# Mutating a minibinder against a Novosphingobium PilZ domain protein

The site on this PilZ domain-containing protein from Novosphingobium posed a mixed chemical problem. An exposed loop offered backbone groups for hydrogen bonding, while the helical surface beside it set small nonpolar side chains among histidine and glutamate. A 65-residue minibinder had to suit both. All structures and outcomes described here were computed, not measured.

Target sequence: MSSDLGCTRAFAERAEVSLSCEVRQGARPWTRAQLDDISQAGFRIACMPGAKRGTPLRIRIPGLEILNAEIRWLQDEAVGCEFTSPLHVAVFEHIVRQCRIG

Starting binder: QSLKEKYETLFPVLPYIRTELARPLGIREAIIKTENGEPVIHIETYKGIIYKVIVADGRVEVIRQ

Computed backbone of the complex, before any changes:
Amino acid sequence: MSSDLGCTRAFAERAEVSLSCEVRQGARPWTRAQLDDISQAGFRIACMPGAKRGTPLRIRIPGLEILNAEIRWLQDEAVGCEFTSPLHVAVFEHIVRQCRIG
Amino acid sequence: QSLKEKYETLFPVLPYIRTELARPLGIREAIIKTENGEPVIHIETYKGIIYKVIVADGRVEVIRQ
């Protein structure tokens, strides 16, 4: 019943990654962050102390323009984020090619 | 040429810019961004010169701003 096999008609491809980037909320300074998961729709920051839900988050991935996201959840200092505009599939594939672990 | 193909053409150009061109041209930053729905490499030099790298008619072209 609660199996996740095909739980959505269009599952988003998610990749485990090791990606060092920078993140910022509001007027705070840029800080280093480690992404451990990414999809076209969002990403997970492994540890972001002091993250504030409700404040837009900006992310700087090497080689890409600054991207905007919002925090969707917080758990044990991990932060789940959703891009305000999903990545183009080619951008996502590029990131995975460079950073996928597994 | 599709949007995906344009991204795929431009992404390999970034490491070339960073490894071969950055020092001779004084490049401060090179990133891929989207302008008017099209992928572009935006290049800024320490002297403030802006270059754009685009795909036009299947070719990589460089435009000085």

In the starting model, the binder's first helix laid L3, K4, Y7 and F11 along the target's H88–H94 stretch, and its first strand, at I31–T34, ran beside the target's G63–E65 loop. A script chose the mutations, all in the binder. Each variant was built on, and compared with, the best design so far, called the reference.

## 1. K4R, F11R and A30I

With K4R, F11R and A30I, the binder was predicted to hold the target far less tightly. No reliable complex emerged. In the reference, binder K4 had formed a salt bridge with target E93, F11 had rested on target L64, V91 and H94, and A30 had grazed target G63. Putting a charge on F11's largely nonpolar patch was a plausible cause, though no mutation was isolated.

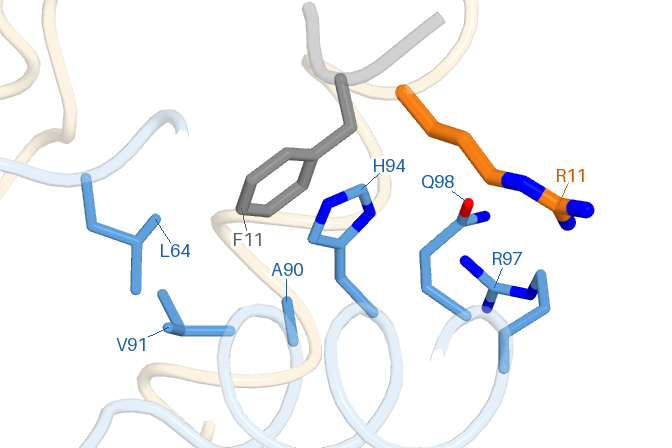
F11R overlaid on the reference pose near target L64, V91 and H94, with the old side chain gray, the new one orange and target residues blue. Dashes in these pictures mark polar contacts in a single prediction; some don't hold up in repeat predictions, and the text doesn't count them.

## 2. F11L

Next to the reference, the F11L variant bound much worse in the prediction. Leucine kept the position hydrophobic but lacked the broad ring that had spanned target L64, V91 and H94. In this sequence background the smaller side chain may have given too little support, but the pose was too uncertain to tell.

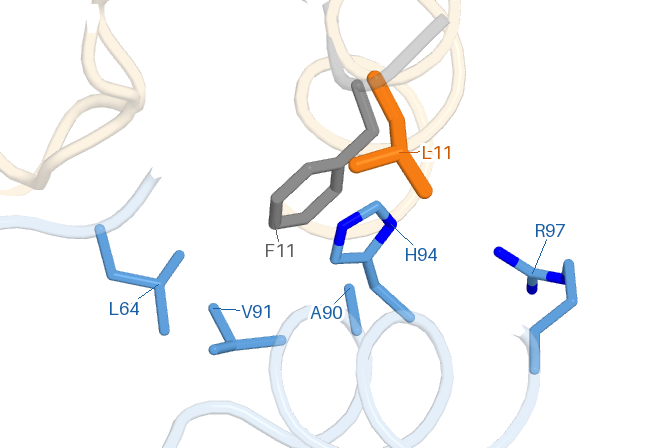
F11L overlaid on the reference pose beside target L64, V91 and H94.

## 3. F11L, I31Y and I32L

The computed effect of F11L, I31Y and I32L together was strongly unfavorable. Binder I31 had lain against target G63, L64 and E65, while I32 had hydrogen-bonded to that loop backbone to backbone. The complex could no longer be placed with confidence. F11L alone had already done as much, so the strand mutations could not be judged separately.

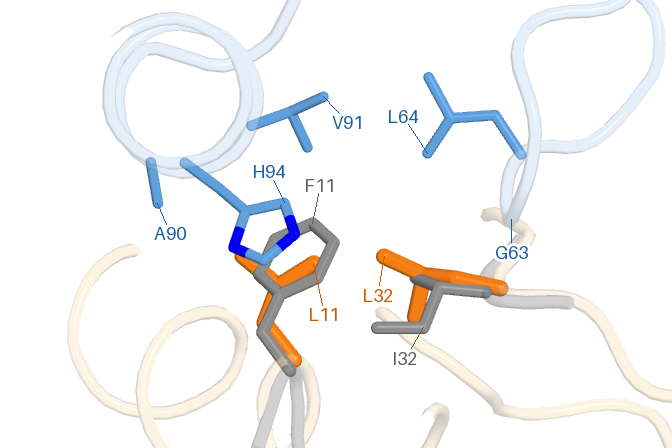
F11L and I32L with target G63, L64, V91 and H94.

## 4. R18L

When R18L was introduced, predicted binding declined steeply, leaving no dependable pose. Binder R18, on the first helix, had only brushed target P62 and G63, and so light a contact did not explain the loss. Arginine may simply have suited this partly exposed position better than a purely nonpolar side chain.

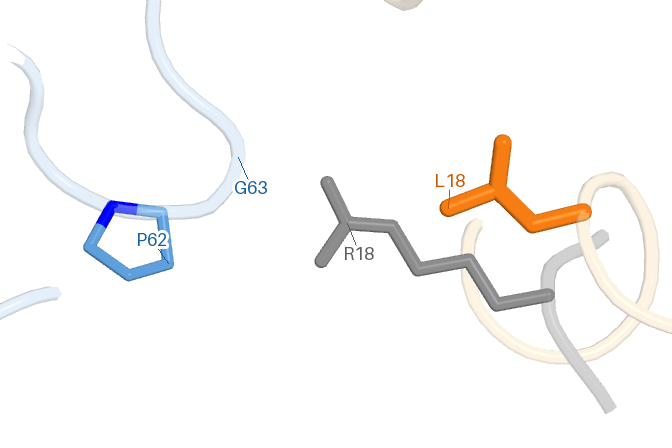
R18L overlaid on the reference pose near target P62 and G63.

## 5. I32F

With I32F, the modelled binder appeared to grip the target much more weakly, and its placement became uncertain. Binder I32 had engaged target G63 and E65 through backbone hydrogen bonds, which phenylalanine could also make in principle. The effect was therefore probably indirect, with the bulky ring perhaps disturbing how the strand sat in the binder.

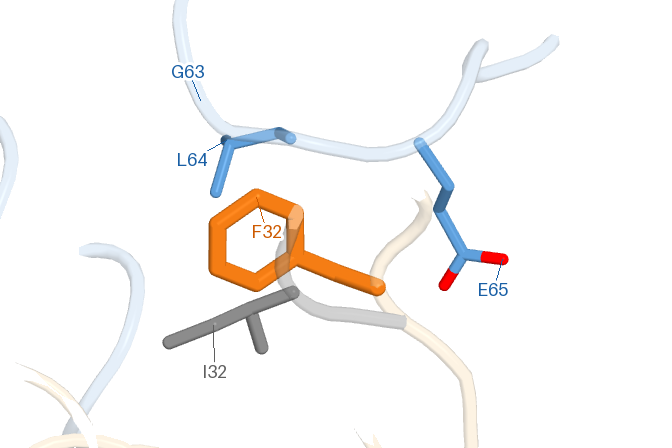
I32F overlaid on the reference pose along target G63, L64 and E65.

## 6. K4Y, I32L and D57N

Against the reference, the variant carrying K4Y, I32L and D57N was predicted to bind far worse. Tyrosine removed the positive charge with which binder K4, lying against target H88, had paired with target E93. I32L altered the strand, and D57N altered a binder loop residue with no consistent target contact. The lost salt bridge was a reasonable suspect, but there was no trustworthy complex in which to check.

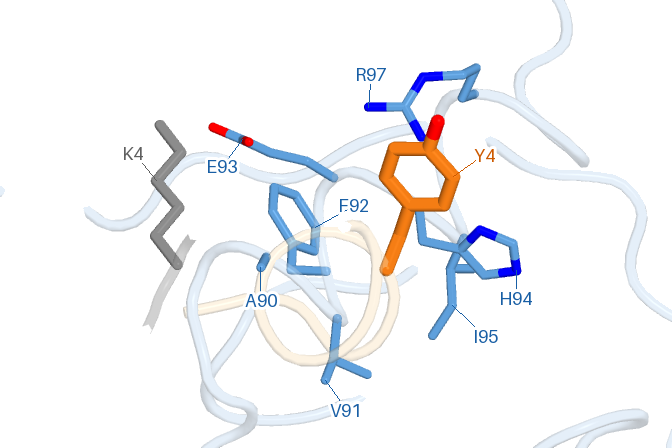
K4Y overlaid on the reference pose near target A90, E93 and H94.

## 7. P15E

P15E had a large favorable effect on predicted binding. Binder P15 had made no lasting contact, and the new glutamate only skimmed target Q98. Farther along the helix, however, binder R18 now settled against target P62 and G63. Proline lacks a backbone NH and distorts helices, so its removal may have let this helix seat better, and E15 may also have helped orient R18. The variant became the reference.

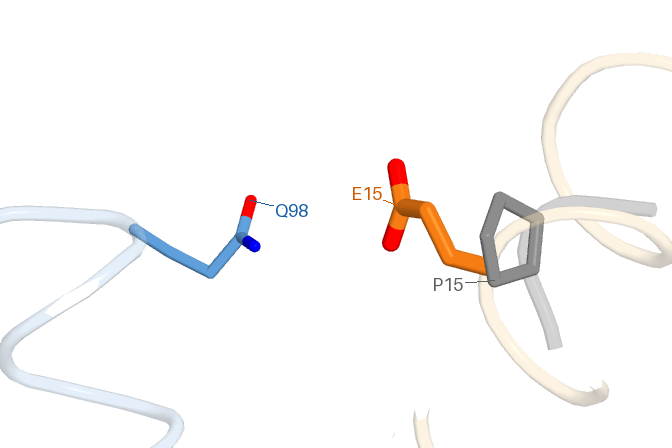
P15E beside target Q98.

## 8. Y7I, E15R and K33T

Once Y7I, E15R and K33T were introduced, computed binding fell sharply and the pose became unreliable. Binder Y7 had covered target H88, A90 and V91, a span that isoleucine would struggle to match. E15R reversed a charge near target Q98, and K33T removed the lysine lying against target E65. Any of these could have contributed.

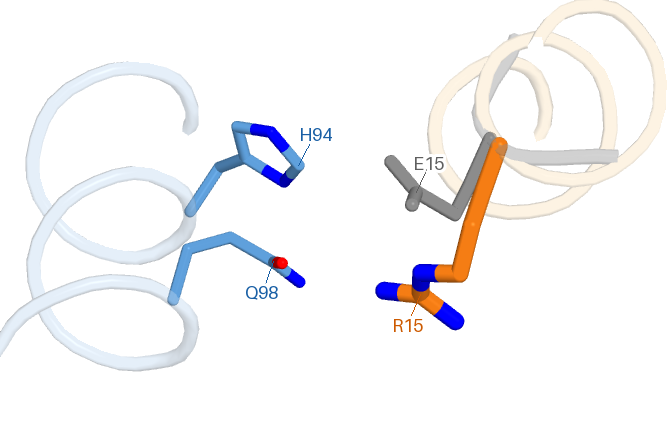
E15R overlaid on the reference pose near target H94 and Q98.

## 9. I32N

With I32N, the binder was expected to bind far less tightly. No credible complex showed whether the backbone hydrogen bonds to target G63 and E65 survived. Asparagine is polar and favors strands less than isoleucine does. Taken with I32F, this suggested that binder position 32 needed a medium-sized aliphatic side chain to hold its backbone in place.

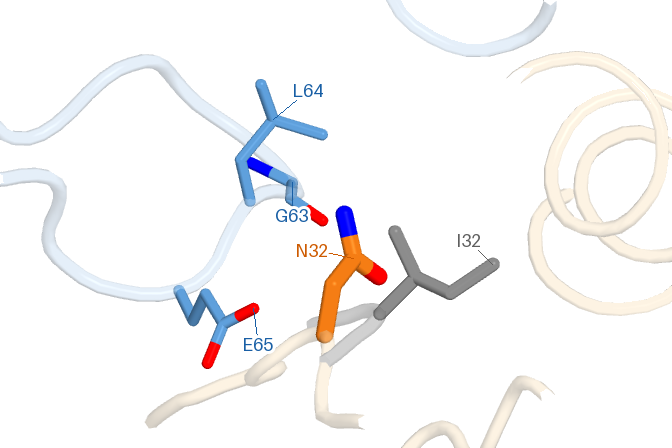
I32N overlaid on the reference pose along target G63, L64 and E65.

## 10. K4L

Compared with the reference, the K4L variant bound worse in the model. Binder K4 had lain across target H88 and V89 and formed the salt bridge to target E93. Leucine gave up those interactions and touched target A90 instead. The new nonpolar contact apparently did not repay the loss of lysine's reach and charge.

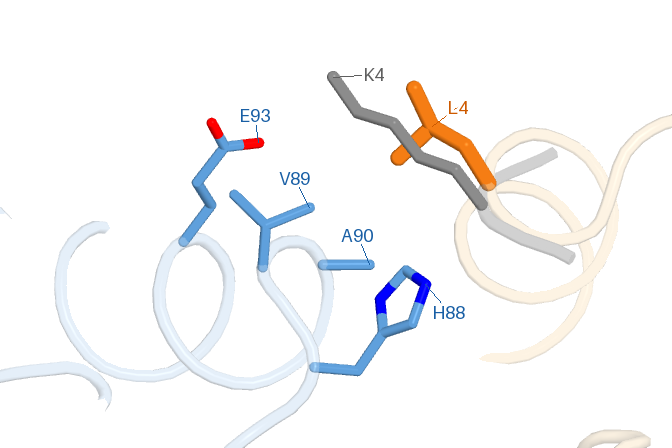
K4L among target H88, V89, A90 and E93.

## 11. Y7T, E8N and I32L

The combination of Y7T, E8N and I32L was predicted to be highly unfavorable, with no convincing pose. E8N removed a binder negative charge close to target E93, which should have eased repulsion, and I32L kept the strand residue aliphatic. Y7T replaced the ring covering target H88, A90 and V91 with a small polar group. That seemed the likeliest source of the loss, though it was not tested alone.

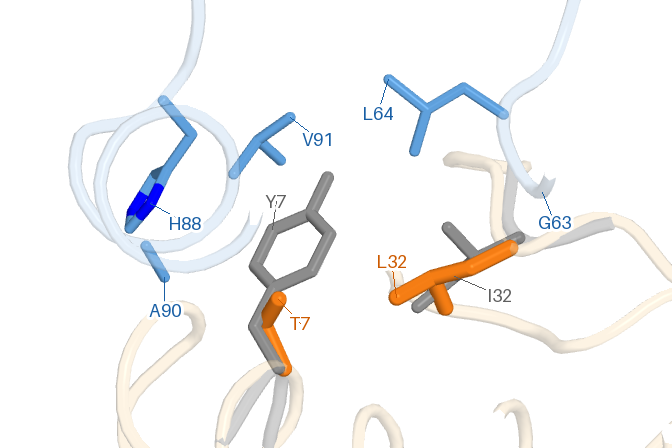
Y7T and I32L overlaid on the reference pose with target G63, L64, H88, A90 and V91.

## 12. I32L

When I32L was introduced alone, predicted binding held about steady. Binder L32 kept the backbone hydrogen bonds to target G63 and E65, consistent with a need for aliphatic character and moderate size. This also made I32L an unlikely sole cause of the loss in variant 11. The reference was unchanged.

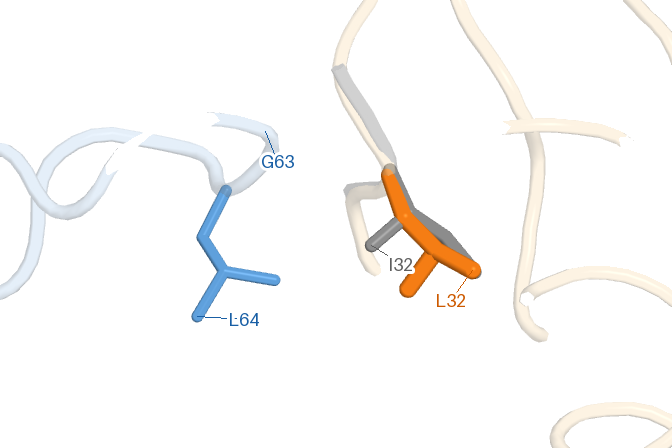
I32L beside target G63 and L64.

## 13. F11Y

With F11Y, the binder appeared in the prediction to bind much less tightly, and it had no well-defined placement. The only addition was a hydroxyl on the ring that had contacted target L64, V91 and H94. That group may have crowded the patch or been buried without a hydrogen-bonding partner.

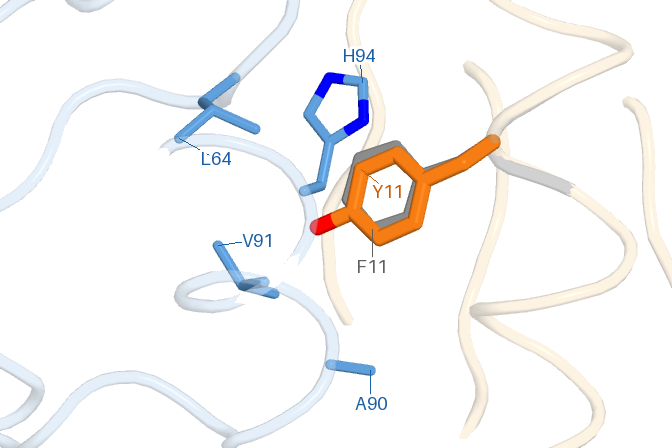
F11Y overlaid on the reference pose beside target L64, V91 and H94.

## 14. F11L, P12K and I32L

Next to the reference, the variant with F11L, P12K and I32L was computed to bind better. Binder L11 retained contact with target V91 and H94 and exchanged target L64 for A90. Binder K12, like the proline before it, had no regular contact, and L32 preserved the strand's hydrogen bonds.

F11L had been very costly in variant 2, when binder P12 and P15 were both present. With both gone, the helix may have presented leucine at a better angle. I32L alone had been neutral, but credit for the gain could not be assigned to any single mutation. All three were carried into the new reference.

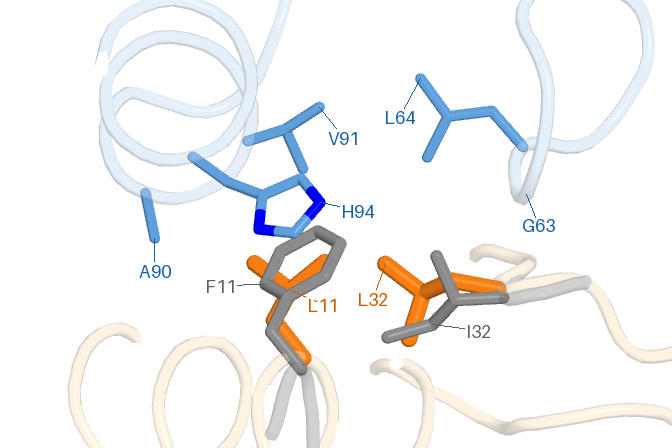
F11L and I32L with target G63, L64, A90, V91 and H94.

## 15. K4R

K4R had essentially no effect on predicted binding. At binder position 4, arginine kept the contact with target H88 and the salt bridge to target E93, while losing the contact with target V89. A long, positive side chain of either kind seemed sufficient. The reference kept lysine.

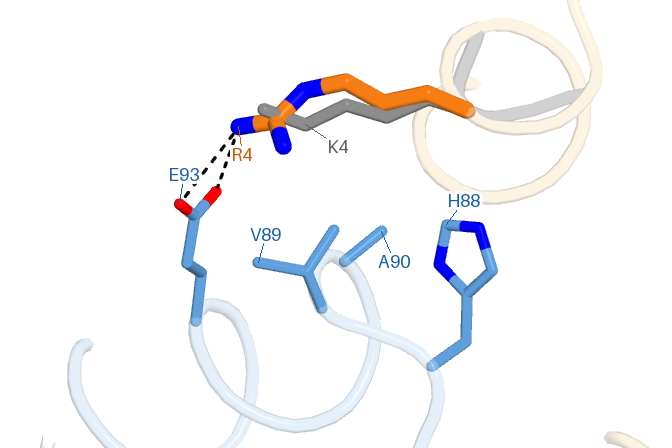
K4R among target H88, V89, A90 and E93.

## 16. Y7M, L11D and K33P

When Y7M, L11D and K33P were introduced, modelled binding dropped severely, and the complex was left unresolved. Methionine replaced the binder ring over target H88, A90 and V91, while aspartate put a charge where L11 had met target A90, V91 and H94. Proline, replacing the lysine against target E65, could have distorted the strand. Their separate costs were unknown.

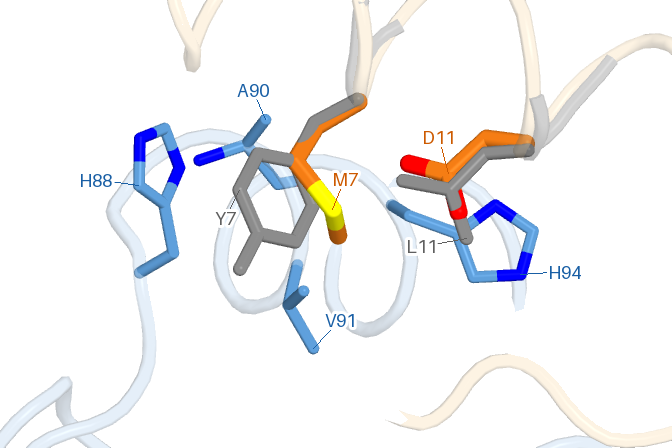
L11D and Y7M overlaid on the reference pose near target H88, A90, V91 and H94.

## 17. L3F

With L3F, the binder was predicted to bind far more weakly. Binder L3 had rested on target H88 near the start of the helix. Aromatic rings can stack with histidine, but no dependable pose formed here. The larger, stiffer side chain may not have fitted, though the contacts did not establish why.

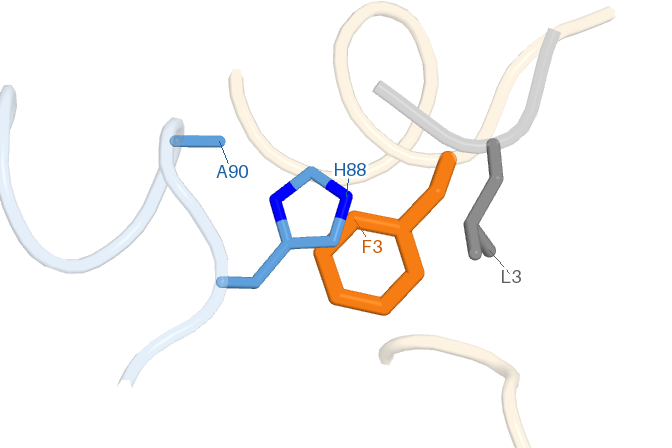
L3F near target H88 and A90.

## 18. K4D

Relative to the reference, the K4D variant bound much worse by prediction. Binder D4 still touched target H88 and gained a hydrogen bond to it, but lost the target V89 contact and the salt bridge to target E93. With arginine neutral, leucine worse and aspartate far worse, the series pointed to charge complementarity with E93.

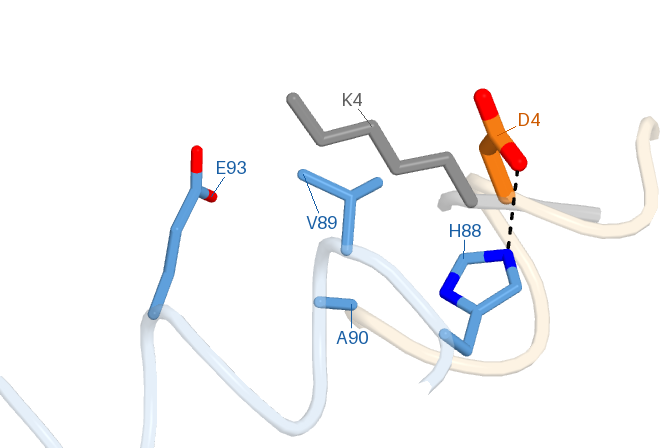
K4D among target H88, V89, A90 and E93.

## 19. L11E, E15V and R18K

The predicted effect of L11E, E15V and R18K was strongly unfavorable, and no pose could be trusted. L11E brought a charge to the patch formed by target A90, V91 and H94. E15V put a poorer helix former at the edge of target H94 and Q98, and R18K shortened the side chain resting on target P62 and G63. The loss matched other variants with a charge at binder position 11, although none of those carried it alone.

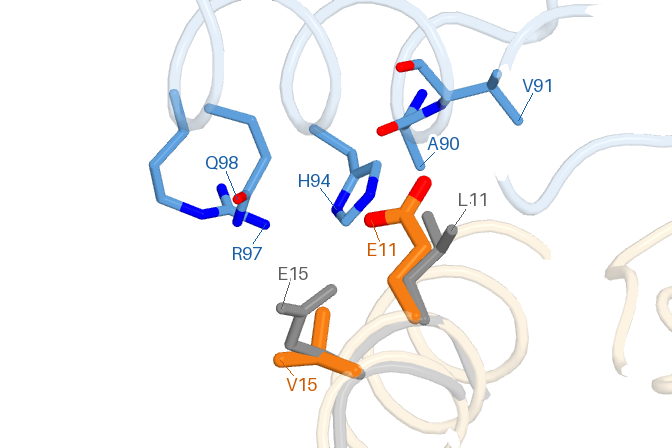
L11E and E15V overlaid on the reference pose near target A90, V91, H94 and Q98.

## The resulting design and what the target favored

The best design was variant 14, carrying F11L, P12K, P15E and I32L. It had a confidently modelled interface and was predicted to bind far better than the start.

Final binder: QSLKEKYETLLKVLEYIRTELARPLGIREAILKTENGEPVIHIETYKGIIYKVIVADGRVEVIRQ

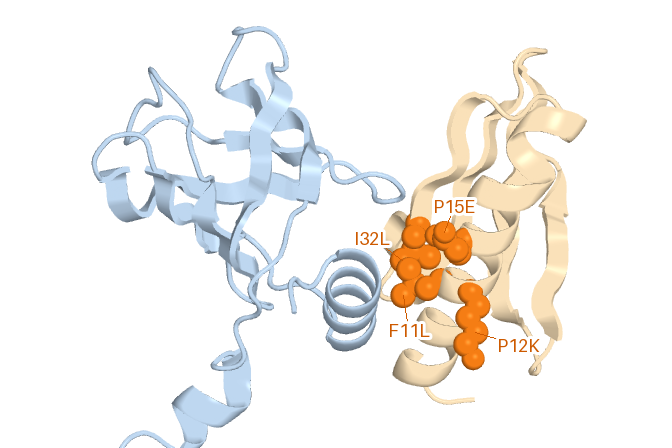
The whole final complex, with the target pale blue, the binder pale orange and side chains that differ from the start as orange spheres.

On the binder's first helix, the predictions favored lysine or arginine at position 4, facing target E93, and a hydroxyl-free hydrophobic residue at position 11, against target V91 and H94. Leucine served there only in the design lacking both P12 and P15, and replacing P15 with glutamate gave the one large gain. L3 on target H88 and R18 on target P62 and G63 were best retained. So was Y7 over target H88, A90 and V91, although it was only changed in combination.

On the strand, the predictions favored isoleucine or leucine at binder position 32, with backbone hydrogen bonds to target G63 and E65 and with I31, K33 and T34 alongside. They argued against phenylalanine or asparagine at 32, phenylalanine at 3, leucine at 18, loss or reversal of the charge at 4, and tyrosine or, less certainly, a charged side chain at 11.